# Tuning a minibinder against WD repeat-containing protein 48-like

Target, a metazoan WD repeat-containing protein 48-like sequence, possibly a single domain: MSCDLVLSALGAVSALCIDQVNGCIVAGVQEVIRVYDPEARKIVQKNVGHTDSVRCLIHIPERSQYISASWDKTVRIWNAYKKTGRKRANVEFRENDEESDN

Starting minibinder, 92 residues: GKSFLKGNIQFNFKDDGTVEFRMYSGDGFSDEEQADKDFEVFSLAFRVLFKNYGVKDIIVVEVKSKNKELAKKMKERFKKEIEKLKEEVKNQ

Modelled complex:
């Protein structure tokens, strides 16, 4: 499986980095950031907020963050994609989930 | 069909707090207007690295483009900008 085939699946990429923790491809496609998992062969995260082309992407593994910079003249800091492993069915951890029992 | 890796940008973080910066544009920035827009974007990124992530230095290792004159100009612009940002951190 070549990198060119994976990048074709992402579209016209204007910025790129590799998440060094999980091997996902972090790509700027126009103003949207897409995180692609080559093992799952799917987009696993989509970061929206920029209003012009994303030109720079940096992965900071120690903080589990992506930094993006855009022609919209802003820099944005995002939580990096976290591959959440499923725990046993009777014990679940969800980072941002809320109990729906309301 | 053309290259899918337009504007290959690399930040290599070293153990000593230094970041090596490489920019290979290929067909990326072919004119001065786009180069100026990208300079502003990367200047913002460098500022965040210095101010928010404690980076001690950014070394411009390479800036390559098919437009060699523009690449040389951009490399010098990046070096000057980085020197200014380092002075800001040094004064803190």
């Amino acid at each position: 499986m070549s990198c060119d085939l994976v990048l074709s699946a992402l579209g016209a990429v204007s910025a790129l980095c590799i998440d060094q923790v999980n091997g996902c491809i972090v790509a700027g496609v126009q103003e949207v950031i897409r995180v692609y998992d080559p093992e799952a062969r799917k987009i696993v995260q989509k970061n929206v907020g920029h209003t012009d082309s994303v030109r720079c992407l940096i992965h900071i593994p120690e903080r589990s963050q992506y930094i993006s910079a855009s022609w919209d003249k802003t820099v944005r800091i995002w939580n990096a994609y976290k591959k959440t492993g499923r725990k046993r069915a009777n014990v679940e951890f969800r980072e941002n989930d809320e109990e729906s029992d309301n | 069909g053309k290259s899918f890796l337009k504007g290959n940008i690399q930040f290599n973080f070293k153990d000593d707090g230094t970041v090596e910066f490489r920019m290979y544009s290929g067909d990326g920035f072919s004119d001065e207007e786009q180069a100026d827009k990208d300079f502003e974007v990367f200047s913002l990124a460098f500022r965040v690295l210095f101010k928010n992530y404690g980076v001690k230095d950014i070394i411009v290792v390479e800036v390559k483009s098919k437009n060699k004159e523009l690449a040389k100009k951009m490399k010098e612009r990046f070096k000057k900008e980085i020197e200014k940002l380092k002075e800001e951190v040094k004064n803190q």

The site lies mostly on target strands, with nonpolar C56, I58, I60, I67, V75 and I77, charged R55 and K73, a loop bearing W71, and helical R63. The binder meets it with its first helix, strand residues F11 and F13, and loop residues L5 and Y53. Nothing here is measured: every structure and effect is a prediction.

Replacements are always in the binder. Each mutant is compared with the baseline, the best design up to that point.

## E40F/V41T/L49I

Problem: Is there any predicted binding penalty from E40F/V41T/L49I?

Solution: Yes, a large one, and no reliable complex emerges. In the baseline's helix, V41 nestles against target R55, A69, S70 and W71, L49 meets target I58, and E40 grazes target K73. Threonine may be too polar for valine's niche, though any of these replacements could be responsible.

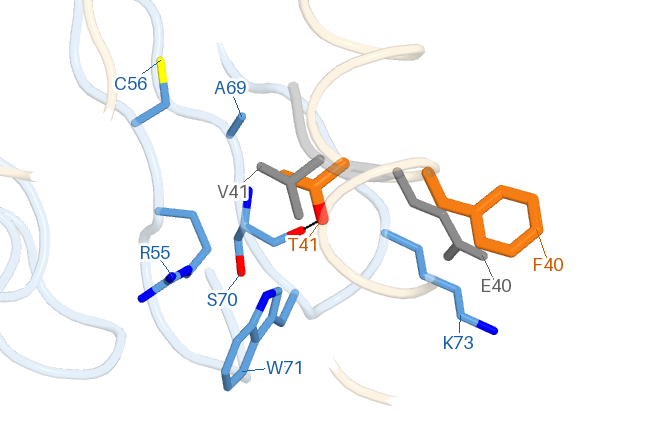
V41T and E40F near target R55, W71 and K73, with old side chains gray, new ones orange and target residues blue. Only one of the repeated predictions is pictured each time, with dashes for its possible hydrogen bonds; the text follows the consensus of the predictions, so the two can differ.

## Q34I/N52D

Problem: Is Q34I/N52D harmful or helpful to the modelled complex?

Solution: Helpful, and it becomes the baseline. Both positions are helical. Binder Q34 rests on target W71, whereas I34 only brushes W71 and R55. Binder D52 keeps the backbone hydrogen bond that N52 makes with target R63. Its negative charge may suit that arginine, but the contacts show no clear cause.

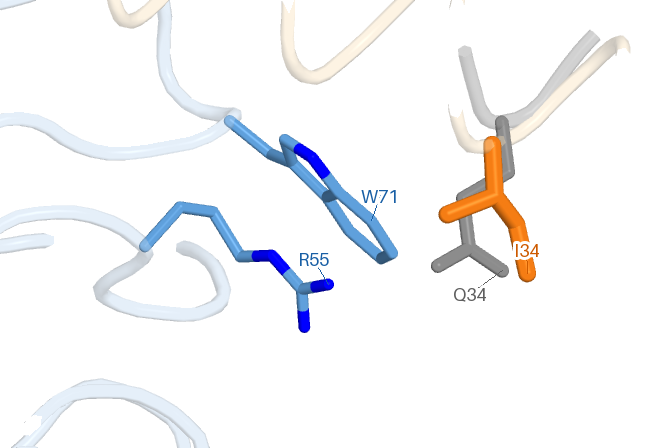
Q34I beside target R55 and W71.

## F4H/D38N

Problem: What is the net effect on predicted binding when the baseline takes on F4H/D38N?

Solution: A large net loss. In the binder helix, N38 hydrogen-bonds to target R55 and W71 but, being neutral, cannot keep D38's salt bridge to R55. That is a plausible cause. However, loop position 4 also loses a faint touch on target C3, and binder N8 loses a hydrogen bond to target L16.

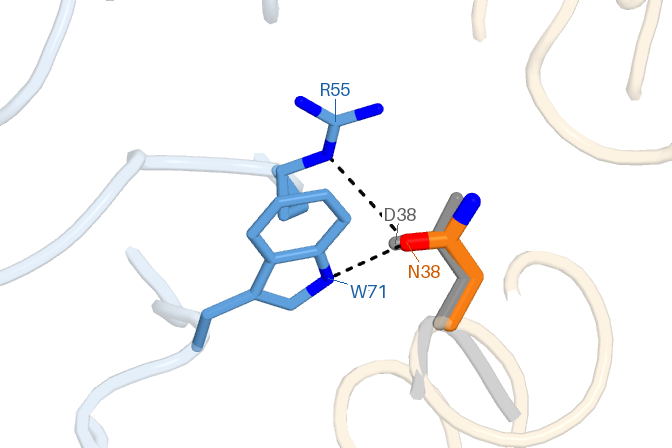
D38N beside target R55 and W71.

## D38P/F42L/L44K

Problem: Is D38P/F42L/L44K expected to be a weaker or stronger partner for the target?

Solution: Much weaker, it appears, with no trustworthy placement. Proline removes the charge facing target R55 and tends to break helices. Leucine shrinks binder F42, which covers target R55 and C56, and K44 puts a positive charge where leucine lies along target K73. Each could hurt.

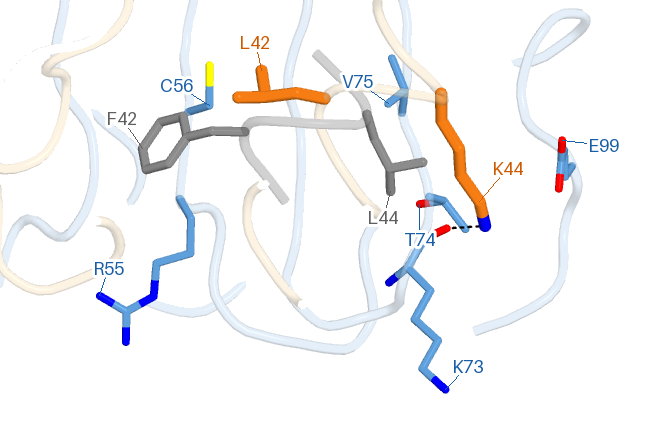
L44K and F42L near target R55, C56, K73 and V75.

## G7F/T18S

Problem: Does G7F/T18S strengthen the binder's predicted hold?

Solution: Yes, and both replacements carry forward. Binder G7 has no lasting contact, whereas F7 lies against target A15 and pairs its backbone with target S14 and L16. Nearby, binder F4, L5 and K6 engage target A12 and V13, although N8, F11 and D52 each give up a contact. Strand position 18 stays off the target, so the newly attached loop is the likelier explanation.

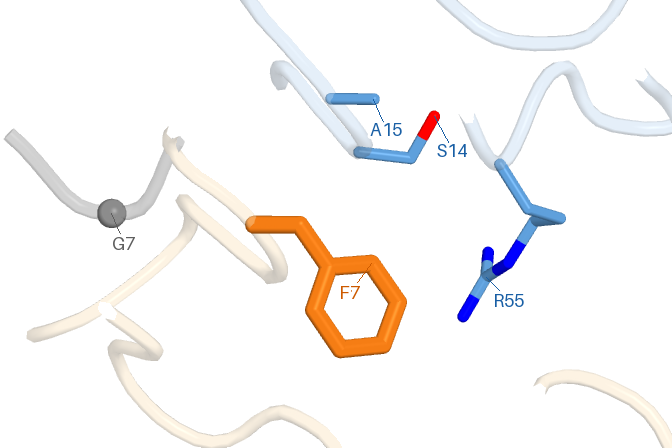
G7F near target S14, A15 and R55, with the old binder overlaid on the new pose.

## D38Y/V41E

Problem: Does D38Y/V41E carry any computed binding penalty?

Solution: Yes, a heavy one, leaving no dependable complex. Tyrosine swaps the acid that binds target R55 and W71 for a bulky neutral ring. Glutamate pushes a charge into binder V41's snug spot by target A69 and S70. An acid one helical turn along apparently cannot compensate.

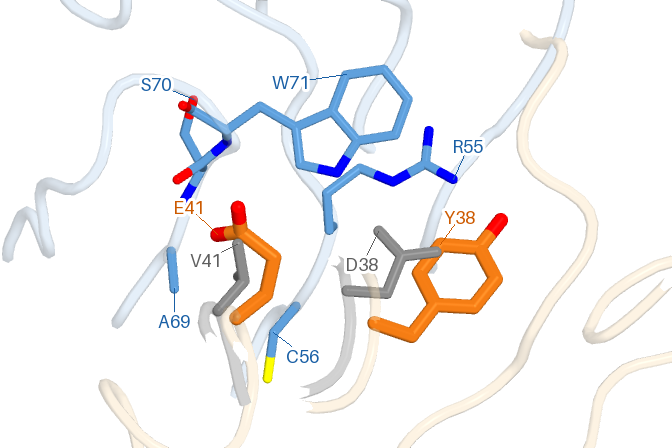
V41E and D38Y near target R55, A69, S70 and W71, with the mutant overlaid on the earlier pose.

## L5R/L44F

Problem: Is L5R/L44F predicted to harm or help the complex?

Solution: It is very harmful. Binder L5 sits against target V13 and L16, nonpolar contacts that charged R5 loses, and neighboring K6 loses its backbone bond to V13. In the helix, F44 only skims target K73 and V75, where leucine fits closely against K73. Either change may account for the drop.

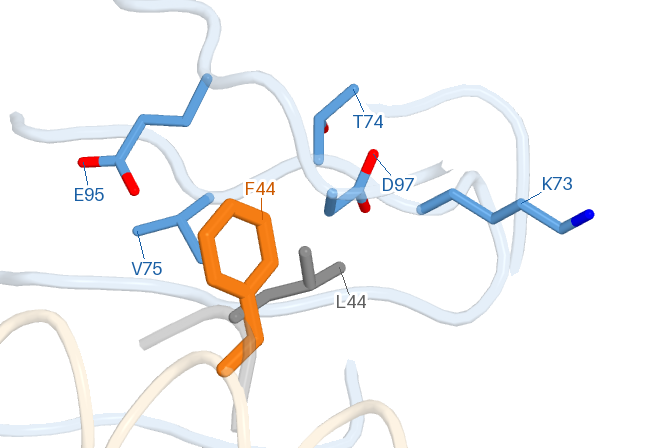
L44F near target K73, T74 and V75.

## F7W/Y53N

Problem: What net effect on modelled binding comes from F7W/Y53N?

Solution: A large loss. Binder Y53 spreads over target I60, R63, I67 and I77 and hydrogen-bonds to Q65; the short, polar N53 hardly reaches this patch. W7 also loses F7's contacts with target S14, A15 and L16. Both loops let go, so neither can take all the blame.

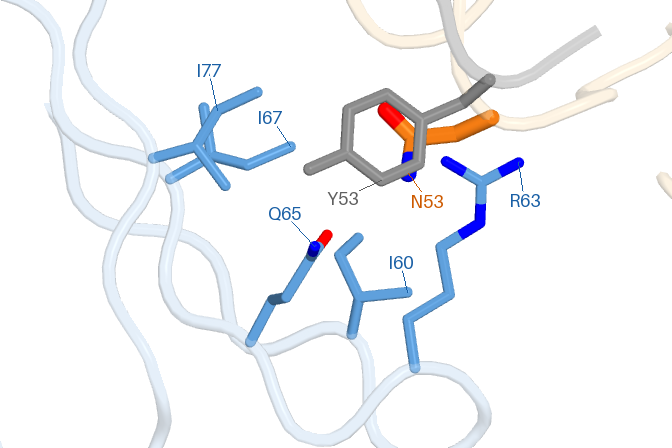
Y53N among target I60, R63, Q65, I67 and I77.

## F4I/L49A

Problem: Is F4I/L49A a weaker or stronger partner in the prediction?

Solution: Far weaker, it seems. Binder A49 scarcely reaches target I58, which leucine covers, probably leaving a nonpolar gap. Loop position 4 shifts from target L7 and A12 to S8, while binder F7 loses its backbone bond to target L16. New contacts from binder F11 to target C56 and L57 do not make up the difference.

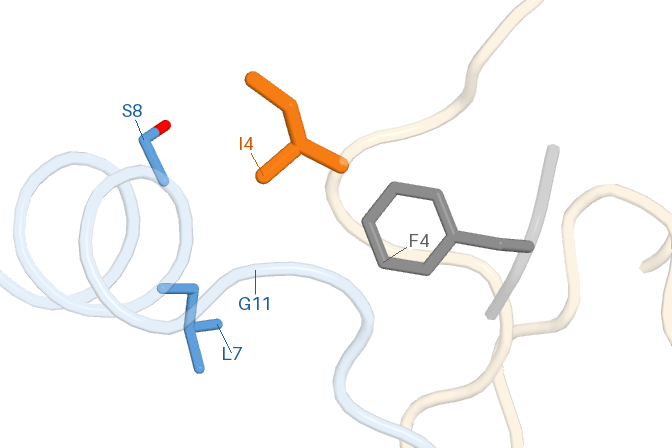
F4I near target L7, S8 and G11, with the old binder overlaid on the new pose.

## I34Y/F42I

Problem: Does I34Y/F42I tighten the computed grip on the target?

Solution: No, it loosens it. Binder Y34 leans on target W71, as I34 does in this baseline, but I42 loses phenylalanine's contact with target C56, perhaps through shorter reach. Several loop contacts vanish too, and the mutant falls behind despite a new salt bridge from binder E40 to target K73.

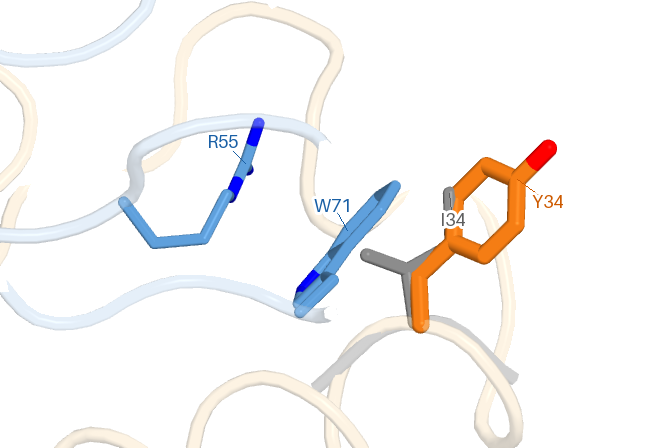
I34Y beside target R55 and W71.

## F11M/K37F

Problem: Is any binding penalty expected from F11M/K37F?

Solution: Yes, a large one. On the binder strand, M11 retains F11's contact with target I58 and its backbone hydrogen bond with target Q20. In the helix, both F37 and I34 lose touch with target W71. Lysine can lay its long chain along a tryptophan ring, and that loss is the more visible suspect.

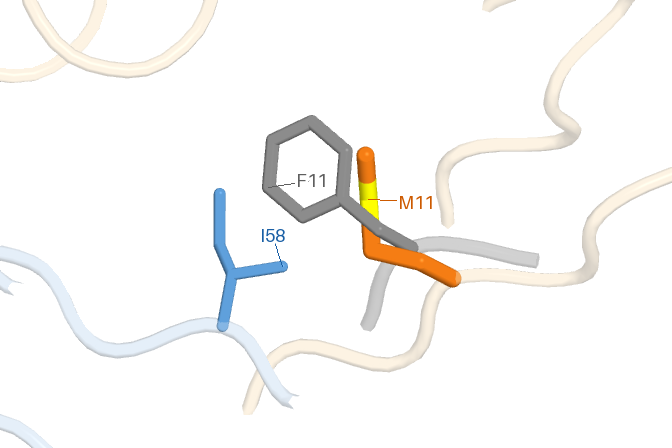
F11M beside target I58.

## F4Y/K37I

Problem: Does F4Y/K37I harm or help the modelled complex?

Solution: It harms it greatly, and no credible arrangement is found. Tyrosine adds a hydroxyl to the ring lying against target L7 and A12. Isoleucine replaces the lysine on target W71 with a short, branched, uncharged chain. Their effects cannot be separated.

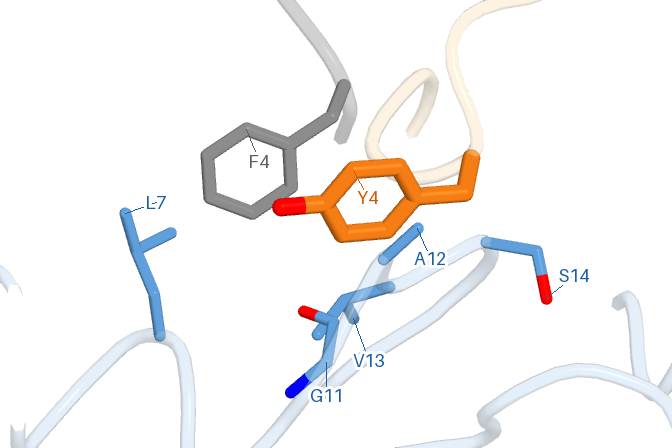
F4Y near target L7, A12 and V13, with the mutant overlaid on the earlier pose.

## F7L/E40K

Problem: What is the predicted net effect on binding of F7L/E40K?

Solution: A steep loss. Binder L7 only brushes target S14, A15 and R55, without F7's backbone pairing, and binder I9 loses its bond to target L16. Since tryptophan also loses these position 7 contacts, phenylalanine may fit this loop arrangement particularly well. Position 40 makes no lasting contact either way, though lysine could repel nearby target K73.

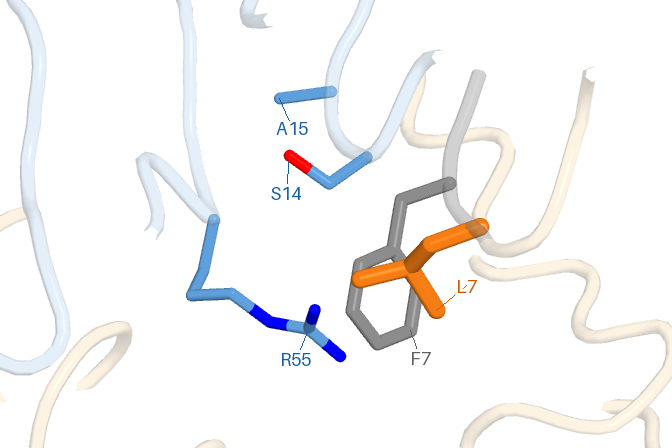
F7L near target S14, A15 and R55.

## K37E/A45F

Problem: Does K37E/A45F make a weaker or stronger computed partner?

Solution: Much weaker, apparently, with no convincing complex. Helical A45 lightly touches target C56, I58, A69 and V75, so phenylalanine may overfill the space between them. Binder K37E simultaneously reverses the charge beside target W71.

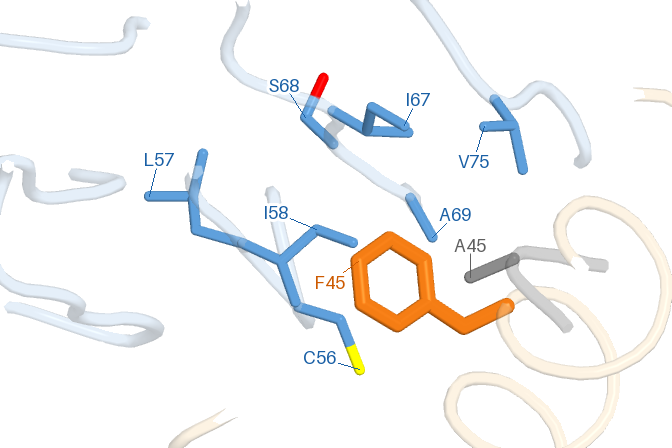
A45F among target C56, I58, A69 and V75.

## I9P/D15E/S65G

Problem: Does I9P/D15E/S65G strengthen predicted binding?

Solution: Yes, and it becomes the baseline. All three positions are in loops, and 15 and 65 stay off the target. Binder P9 gives up I9's contact with target C56 and its backbone bond to L16, while binder F4 and L5 also shed contacts. In exchange, binder F11 meets target C56, F42 meets R55, and D52 regains its bond with R63. The main interface may seat better, but no single replacement earns the credit.

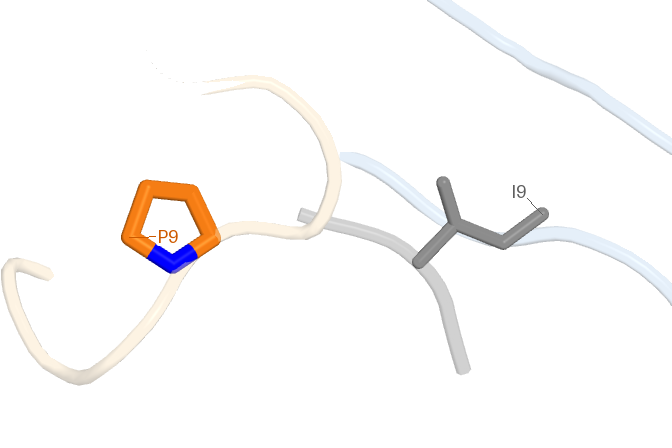
I9P, with the old binder overlaid on the new pose and no target residue near enough to draw.

## F13G/K37M

Problem: Does the modelled binding pay any penalty for F13G/K37M?

Solution: Yes, a severe one, with no reliable placement. Glycine removes the ring covering target I58 and I60 and may destabilize the binder strand. Methionine keeps much of lysine's reach toward target W71 but drops its charge. Either could matter.

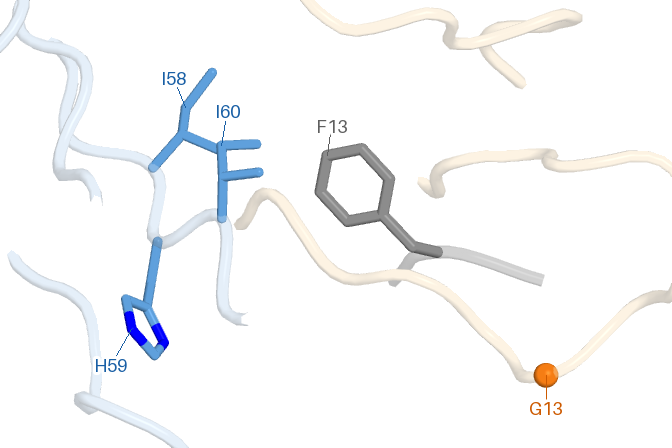
F13G near target I58, H59 and I60, with the mutant overlaid on the earlier pose.

## The resulting design

The best design carries G7F/I9P/D15E/T18S/Q34I/N52D/S65G and is predicted to bind far better than the start, with a confidently modelled interface.

Final sequence: GKSFLKFNPQFNFKEDGSVEFRMYSGDGFSDEEIADKDFEVFSLAFRVLFKDYGVKDIIVVEVKGKNKELAKKMKERFKKEIEKLKEEVKNQ

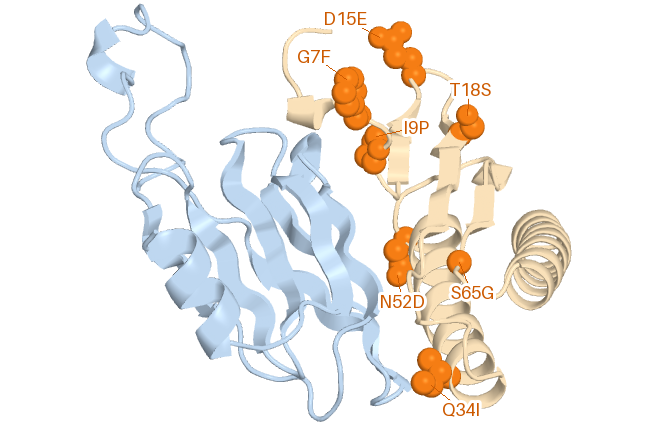
The final complex, with the target pale blue, the binder pale orange and changed side chains as orange spheres.

## What this target wants

The predictions favor a large nonpolar surface over target C56, I58 and I60, supplied by binder F11, F13, F42 and L49, with aromatic Y53 reaching target I67 and I77. They favor an acid at binder 38 facing target R55, compact V41 and A45 beside it, and K37 and I34 along target W71. Binder L44 and V48 cover target K73 and V75, and D52 meets target R63.

The binder's N-terminal loop is less settled: F7 arrives with a gain but is not among the final design's main contacts, and L5 ends up against target I18.

Because every mutant combines replacements, individual preferences remain inferences. The predictions argue against neutralizing binder 38, replacing K37, making 41 polar, enlarging 45, or shrinking 13, 42, 49 or 53.